# Design review: a nanobody against a MazF family transcriptional regulator

The target was a MazF family transcriptional regulator from Nitrospirota.

Target sequence: MTSYDRGDVVLATLPFSGLTGIKQRPAVVVSAPHPSVDLLLLPPTSKLEHLQLGEFALADWKAAGLLFPSAIKRGLFTLDSARINRRFGRLTTADQEGLNRALRLWLGL

Starting nanobody, numbered sequentially rather than by an antibody scheme: EVQLVESGGGLVQAGGSLRLSCVASGITSDFDYAAWYRQPPGNERDWVATIYGDRTAYADSVKGRFTVSRDNAKNTLYLQMNSLEPEDTATYYCWDVSSDIWGQGTLVTVSS

Folding the sequences together gives this model.
């Protein structure tokens, strides 16, 4: 069984993204490994304007394996791990720290 | 069965142009989210250009010289490469992100 770590960039079939089960989109894993099959994910966005509280542009989207300048915006959701195809990247340490700060803010921690 | 096939590579002199094609077969792909990568000899595969919907993005090293486009009627993704430099020498790959399918590559060699 493949384990996904917080900060991994994965390809997944997102519930709101498409017409068919073959269309996949990048998402960032924001949950720690857990015996449950569900993960918390956040899809990065190429729309960098109008960043709100906690939202930030990735310092190094290219090193993460992403294909556009990307931002982390508020929009967490759960997904069954069976909808994840594979990992293809990972956020840099600096961007994981940015993600950690955003999550603490959004979750009131 | 389902595959992407790149073509249009070859030997070209510095300053020249090439147009690469990537054709999907086995499925109809609109290339709504797709990219070009390249792997120089002895090096890692590097991102070149992305098309997503009506937006495009380019690596700094190719901006202004390369253009990614698609023709949905022909199930084809293109990379127009102008003002080629010897540093552009690489095997070029297309990736259809939505289906997670890669092509097998086409070699581009740019001579001085």
């Amino acid at each position: 069984m493949t384990s996904y770590d917080r900060g991994d960039v994965v390809l997944a079939t997102l519930p709101f993204s498409g017409l068919t089960g073959i269309k996949q989109r990048p998402a960032v894993v924001v949950s720690a490994p857990h015996p449950s099959v569900d993960l918390l994910l956040l899809p990065p966005t190429s729309k960098l304007e109008h960043l709100q509280l906690g939202e930030f542009a990735l310092a190094d989207w290219k090193a993460a394996g992403l294909l556009f300048p990307s931002a982390i915006k508020r929009g967490l959701f759960t997904l069954d791990s069976a909808r994840i195809n594979r990992r293809f990247g990972r956020l840099t340490t600096a961007d994981q720290e940015g993600l950690n700060r955003a999550l603490r803010l959004w979750l009131g921690l | 069965e389902v595959q992407l096939v790149e073509s249009g590579g070859g030997l070209v002199q510095a300053g020249g142009s090439l147009r690469l094609s990537c054709v999907a077969s086995g499925i109809t792909s609109d290339f709504d989210y797709a990219a070009w990568y390249r792997q120089p000899p002895g090096n890692e595969r590097d991102w070149v250009a992305t098309i997503y919907g009506d937006r495009t993005a380019y690596a700094d090293s190719v901006k202004g010289r390369f253009t990614v486009s698609r023709d949905n009627a022909k199930n084809t993704l293109y990379l127009q490469m102008n003002s080629l430099e010897p540093e552009d020498t690489a095997t070029y790959y297309c990736w259809d992100v939505s289906s997670d399918i890669w092509g097998q590559g086409t070699l581009v060699t740019v001579s001085s």

All structures and binding outcomes described here were computed, not measured.

## The basic patch and the CDR3 loop

Round 1 combined D30E in CDR1, R55Y in CDR2 and D100Y in CDR3, and predicted affinity was far lower than for the starting design. Originally, the nanobody's D30 formed a salt bridge with target K23, while its R55 hydrogen-bonded to target S46 and lay against F68. Its D100 touched target L11, hydrogen-bonded to N85 and paired with the charge of R86. The variant could not be placed reliably on the target. Losing the charge at position 100 was a plausible cost, but no single substitution could be blamed. The starting design remained the incumbent.

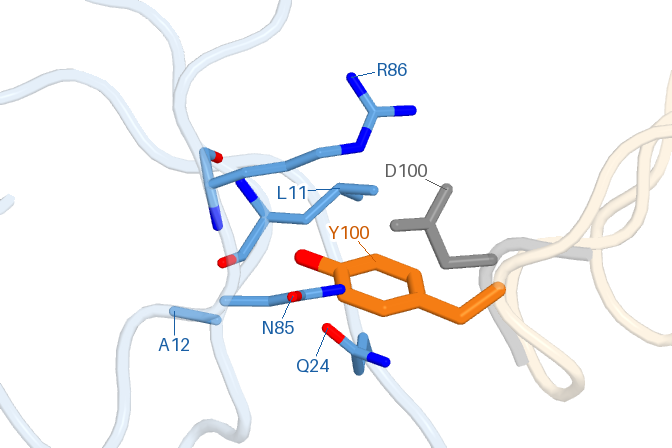
D100Y laid onto the earlier pose near target L11, N85 and R86, with the old side chain in gray, the new one in orange and target residues in blue. These views use one predicted model apiece and draw its polar contacts as dashes; the text counts only contacts that most of the models share.

In round 2, S99F in CDR3 was predicted to improve binding. The serine had only grazed target Q24, whereas the phenylalanine rested against target I22 and K23. The ring probably helped by covering the isoleucine and the hydrocarbon stretch of the lysine. Elsewhere, nanobody Y33 gained contact with target F68, and nanobody R55 with target K47. S99F was carried forward.

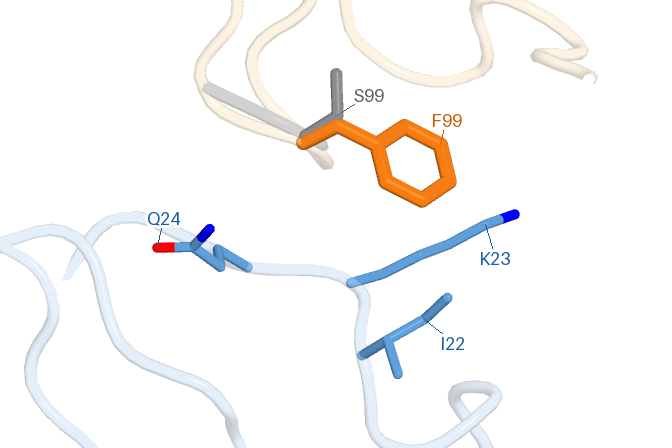
S99F beside target I22, K23 and Q24.

Round 3 tried S98R next door, which lowered predicted affinity sharply. Nanobody S98 had sat against target K23, shared a backbone-to-backbone hydrogen bond with Q24 and hydrogen-bonded to R25. No dependable model of the variant complex emerged. A long, positive side chain between two positive target residues probably suffered from both crowding and repulsion, and it was not kept.

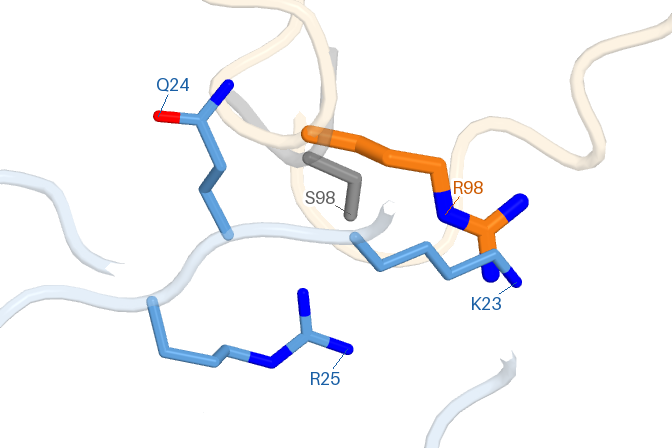
S98R superimposed on the earlier pose, with target K23, Q24 and R25.

## CDR2 and CDR1 at target F68 and K23

The CDR2 substitution A57S, in round 4, left predicted affinity about the same. Alanine and serine both touched target F68, and the added hydroxyl found no hydrogen-bond partner on the target in this design. The incumbent kept its alanine.

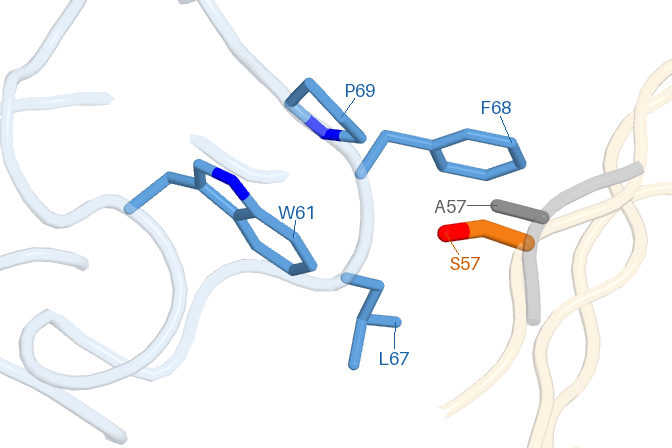
A57S near target W61, L67, F68 and P69.

Round 5 introduced D30I in CDR1 and was predicted to impair binding severely. Isoleucine could not replace the aspartate's salt bridge to target K23, and the variant's position on the target was uncertain. This suggested that the charge pair mattered, even though it was the residue's only contact. D30 stayed.

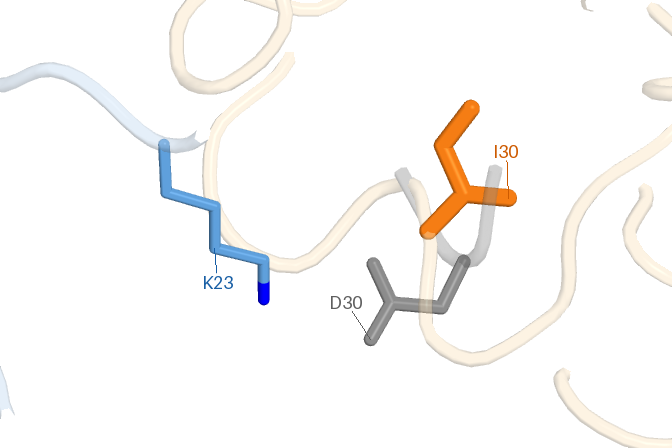
D30I next to target K23.

Round 6 changed CDR2 with I51W, Y52R and A57S, and predicted affinity was higher. Position 51 made no lasting target contact as either isoleucine or tryptophan. The arginine at 52 kept the tyrosine's contact with target F68, although it brought a positive charge close to target R25. The serine at 57 touched target F68 and this time also hydrogen-bonded to the backbone of L67. In the framework, nanobody D60 gained a salt bridge with target K62.

Since A57S alone had made little difference, the gain probably depended on its companions or on the combination. All three substitutions joined S99F in the new incumbent.

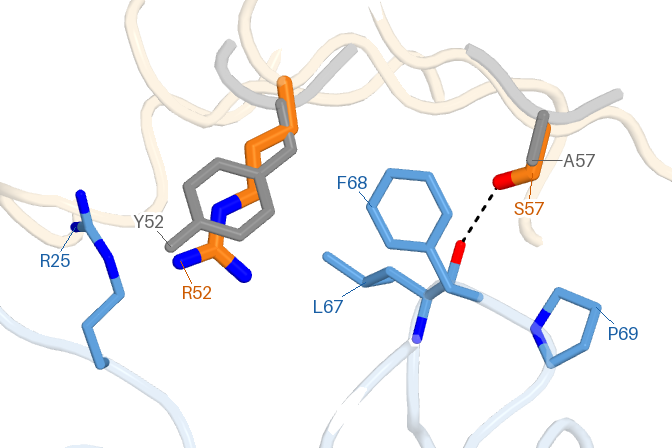
A57S and Y52R with target R25, L67, F68 and P69.

## The hydrophobic surface around target L11 and L67

With W95D in CDR3, round 7 gave a far lower predicted affinity. The tryptophan had lain against target L11, L67 and F88, and without it no trustworthy binding arrangement was found. A small, charged aspartate would probably leave this nonpolar surface uncovered and be costly to bury. The incumbent was unchanged.

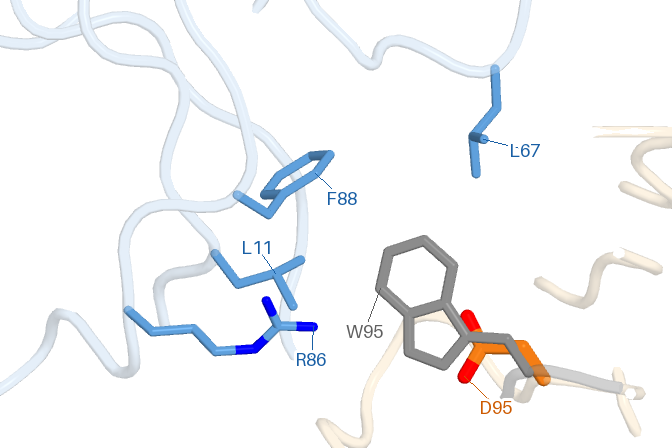
W95D overlaid on the earlier pose, among target L11, L67, R86 and F88.

Round 8 joined T50F in CDR2 with S98H and D100H in CDR3, a set predicted to impair binding greatly. Nanobody T50 had hydrogen-bonded to the backbone of target L67 and touched both L67 and F68. Phenylalanine removed its hydroxyl and added bulk. The histidines replaced the serine that bonded to target R25 and the aspartate that paired with target R86. The complex was too uncertain to show new contacts, and any of these changes could have been responsible. None was retained.

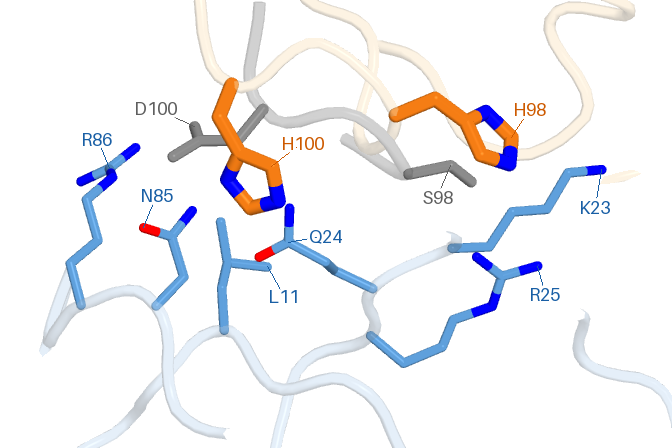
D100H and S98H laid onto the earlier pose, with target L11, K23, Q24, R25, N85 and R86.

## Where CDR1 and CDR3 meet target K23 and R25

Predicted affinity fell steeply with S98Y in round 9. The tyrosine preserved the backbone hydrogen bond to target Q24 and leaned on K23 and R25, but lacked the serine's hydrogen bond to R25. Nanobody D32 also lost its packing against target K23 and its salt bridges to both basic residues. The ring appeared to gain its own contact at the expense of a neighbouring loop, and the incumbent kept S98.

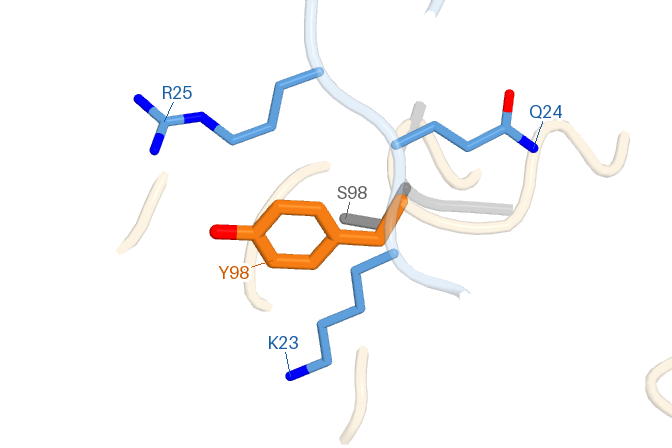
S98Y alongside target K23, Q24 and R25.

Round 10 made the CDR1 substitution D32Y, and predicted affinity was much lower. The aspartate had rested against target K23 and formed salt bridges with both K23 and R25. The variant could not be positioned with confidence, but a bulky, neutral tyrosine could not have supplied those charge pairs. The result supported the idea that disturbing D32 had been costly in round 9, and the substitution was dropped.

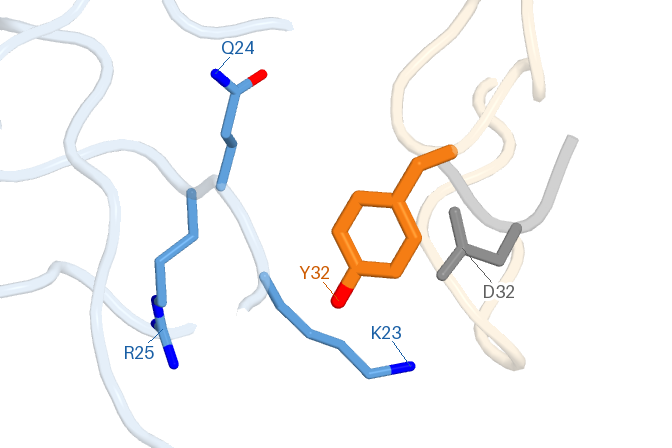
D32Y with target K23, Q24 and R25.

In round 11, S98N was predicted to impair binding, though less than tyrosine had. Asparagine reproduced the serine's contacts with target K23, Q24 and R25, yet nanobody D32 lost its packing and salt bridge with target K23. Even a modest increase in size at position 98 seemed enough to disturb the shared lysine. The incumbent stood.

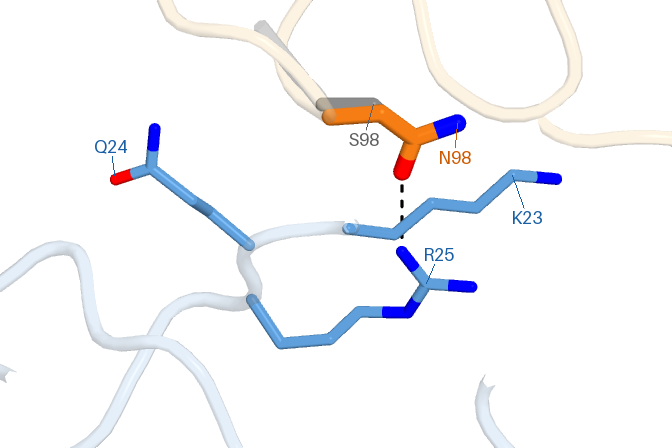
S98N beside target K23, Q24 and R25.

Round 12 combined S57N, S98D and F99I, and predicted affinity was lower. On the nanobody, N57 kept the serine's contacts with target L67 and F68. D98 formed salt bridges with target K23 and R25 while holding the backbone bond to Q24. I99, however, only brushed target Q24, giving up the phenylalanine's packing on I22 and K23.

Elsewhere, nanobody D32 no longer packed against target K23, nanobody Y33 lost target F68, and the salt bridge from nanobody D60 to target K62 disappeared. The new charge pairs apparently did not offset these losses, although the substitutions' separate effects were unknown. None was carried forward.

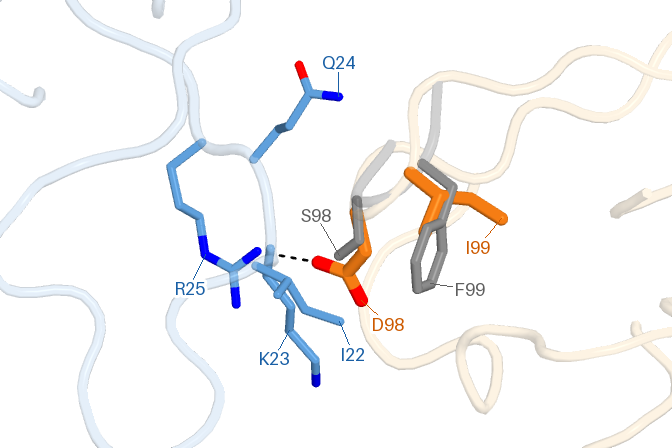
S98D and F99I near target I22, K23, Q24 and R25.

## CDR2 around target F68 and CDR3 around I22

Round 13 tested T50S in CDR2, which was predicted to improve binding. Serine kept the threonine's hydrogen bond to the backbone of target L67 and its packing against L67 and F68. Nanobody A35 also came into contact with target L67. Removing a methyl group may have let that leucine settle closer while preserving the useful hydroxyl. T50S entered the incumbent.

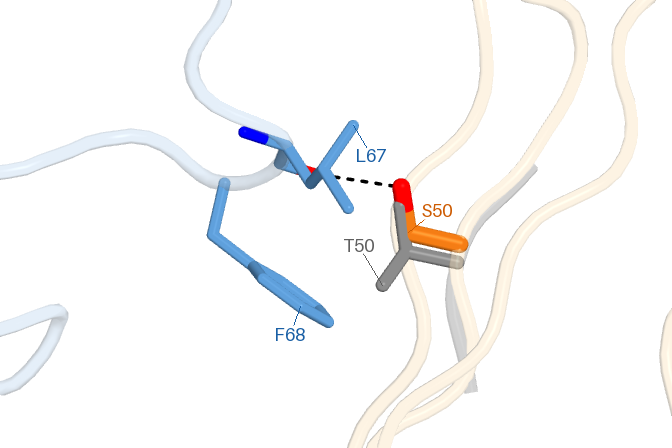
T50S with target L67 and F68.

R52V, R55P and S98L together made up round 14, and predicted affinity dropped far below the incumbent's. Both nanobody arginines had touched target F68, and R55 had also packed against and hydrogen-bonded to target S46. The variant yielded no reliable bound structure. Shorter CDR2 side chains, a loop constrained by proline, or a leucine unable to hydrogen-bond to target R25 could each have contributed. The set was discarded.

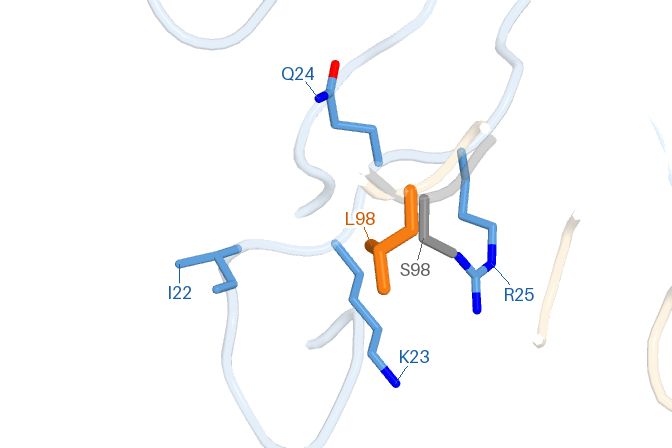
S98L superimposed on the earlier pose, near target I22, K23, Q24 and R25.

In round 15, F99Y made no appreciable difference to predicted affinity. Tyrosine covered target I22 and K23 as phenylalanine had, suggesting that the ring did the work and the hydroxyl added little. The incumbent kept F99.

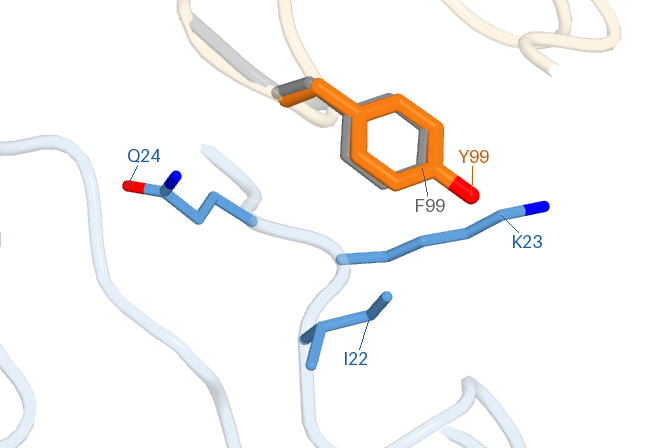
F99Y next to target I22, K23 and Q24.

Round 16 restored a starting CDR2 residue with R52Y and was predicted to impair binding substantially. Tyrosine still touched target F68 and removed the like-charge approach to target R25, but nanobody R55 lost its contact with F68. Arginine at 52 may therefore have helped arrange the loop, although the contacts did not fully explain so large an effect. R52 was retained.

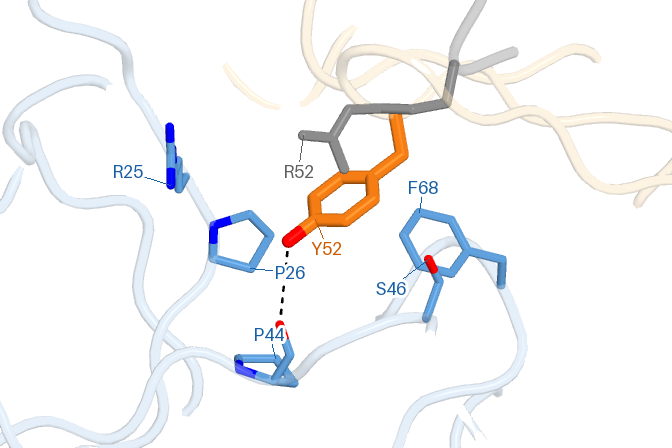
R52Y among target R25, P26, P44, S46 and F68.

## The whole interface

The best design overall carried T50S, I51W, Y52R, A57S and S99F. Its predicted affinity was far higher than the starting nanobody's, and its interface was modelled with confidence.

Final nanobody: EVQLVESGGGLVQAGGSLRLSCVASGITSDFDYAAWYRQPPGNERDWVASWRGDRTSYADSVKGRFTVSRDNAKNTLYLQMNSLEPEDTATYYCWDVSFDIWGQGTLVTVSS

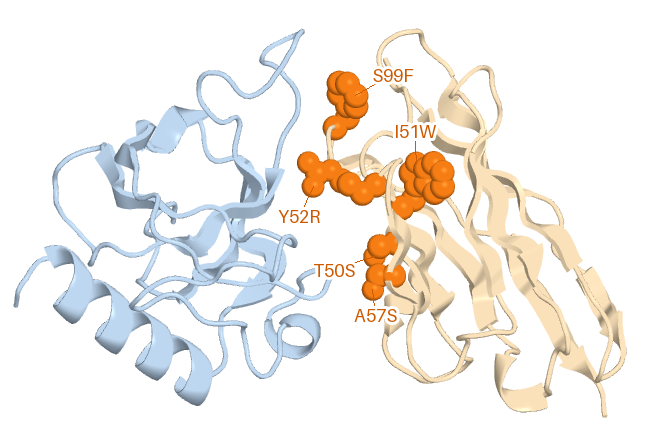
The final complex, with the target in pale blue, the nanobody in pale orange and side chains that differ from the start as orange spheres.

At the target's K23 and R25, the predictions favored nanobody aspartates at 30 and 32, with a small serine at 98 that bonded to the target without disturbing D32. An aromatic ring at 99, either phenylalanine or tyrosine, suited target I22 and K23. Nanobody D60 and D100 supplied further salt bridges to target K62 and R86, respectively, though neither was tested alone.

On the nonpolar surface, the predictions favored tryptophan over aspartate at nanobody position 95, facing target L11, L67 and F88. Nanobody Y33, A35, Y37 and W47 also surrounded target L67. Around target F68, the preferred CDR2 had serine at 50 and arginine at 52, accompanied by R55 and a small residue at 57. The contribution of nanobody W51 was never isolated, and the hydrogen bond from S57 was absent in the final model.

The predictions argued against replacing the CDR1 aspartates with neutral bulk, enlarging S98 or returning R52 to tyrosine. They also suggested avoiding side chains that keep or add contacts of their own while breaking a neighbour's salt bridges.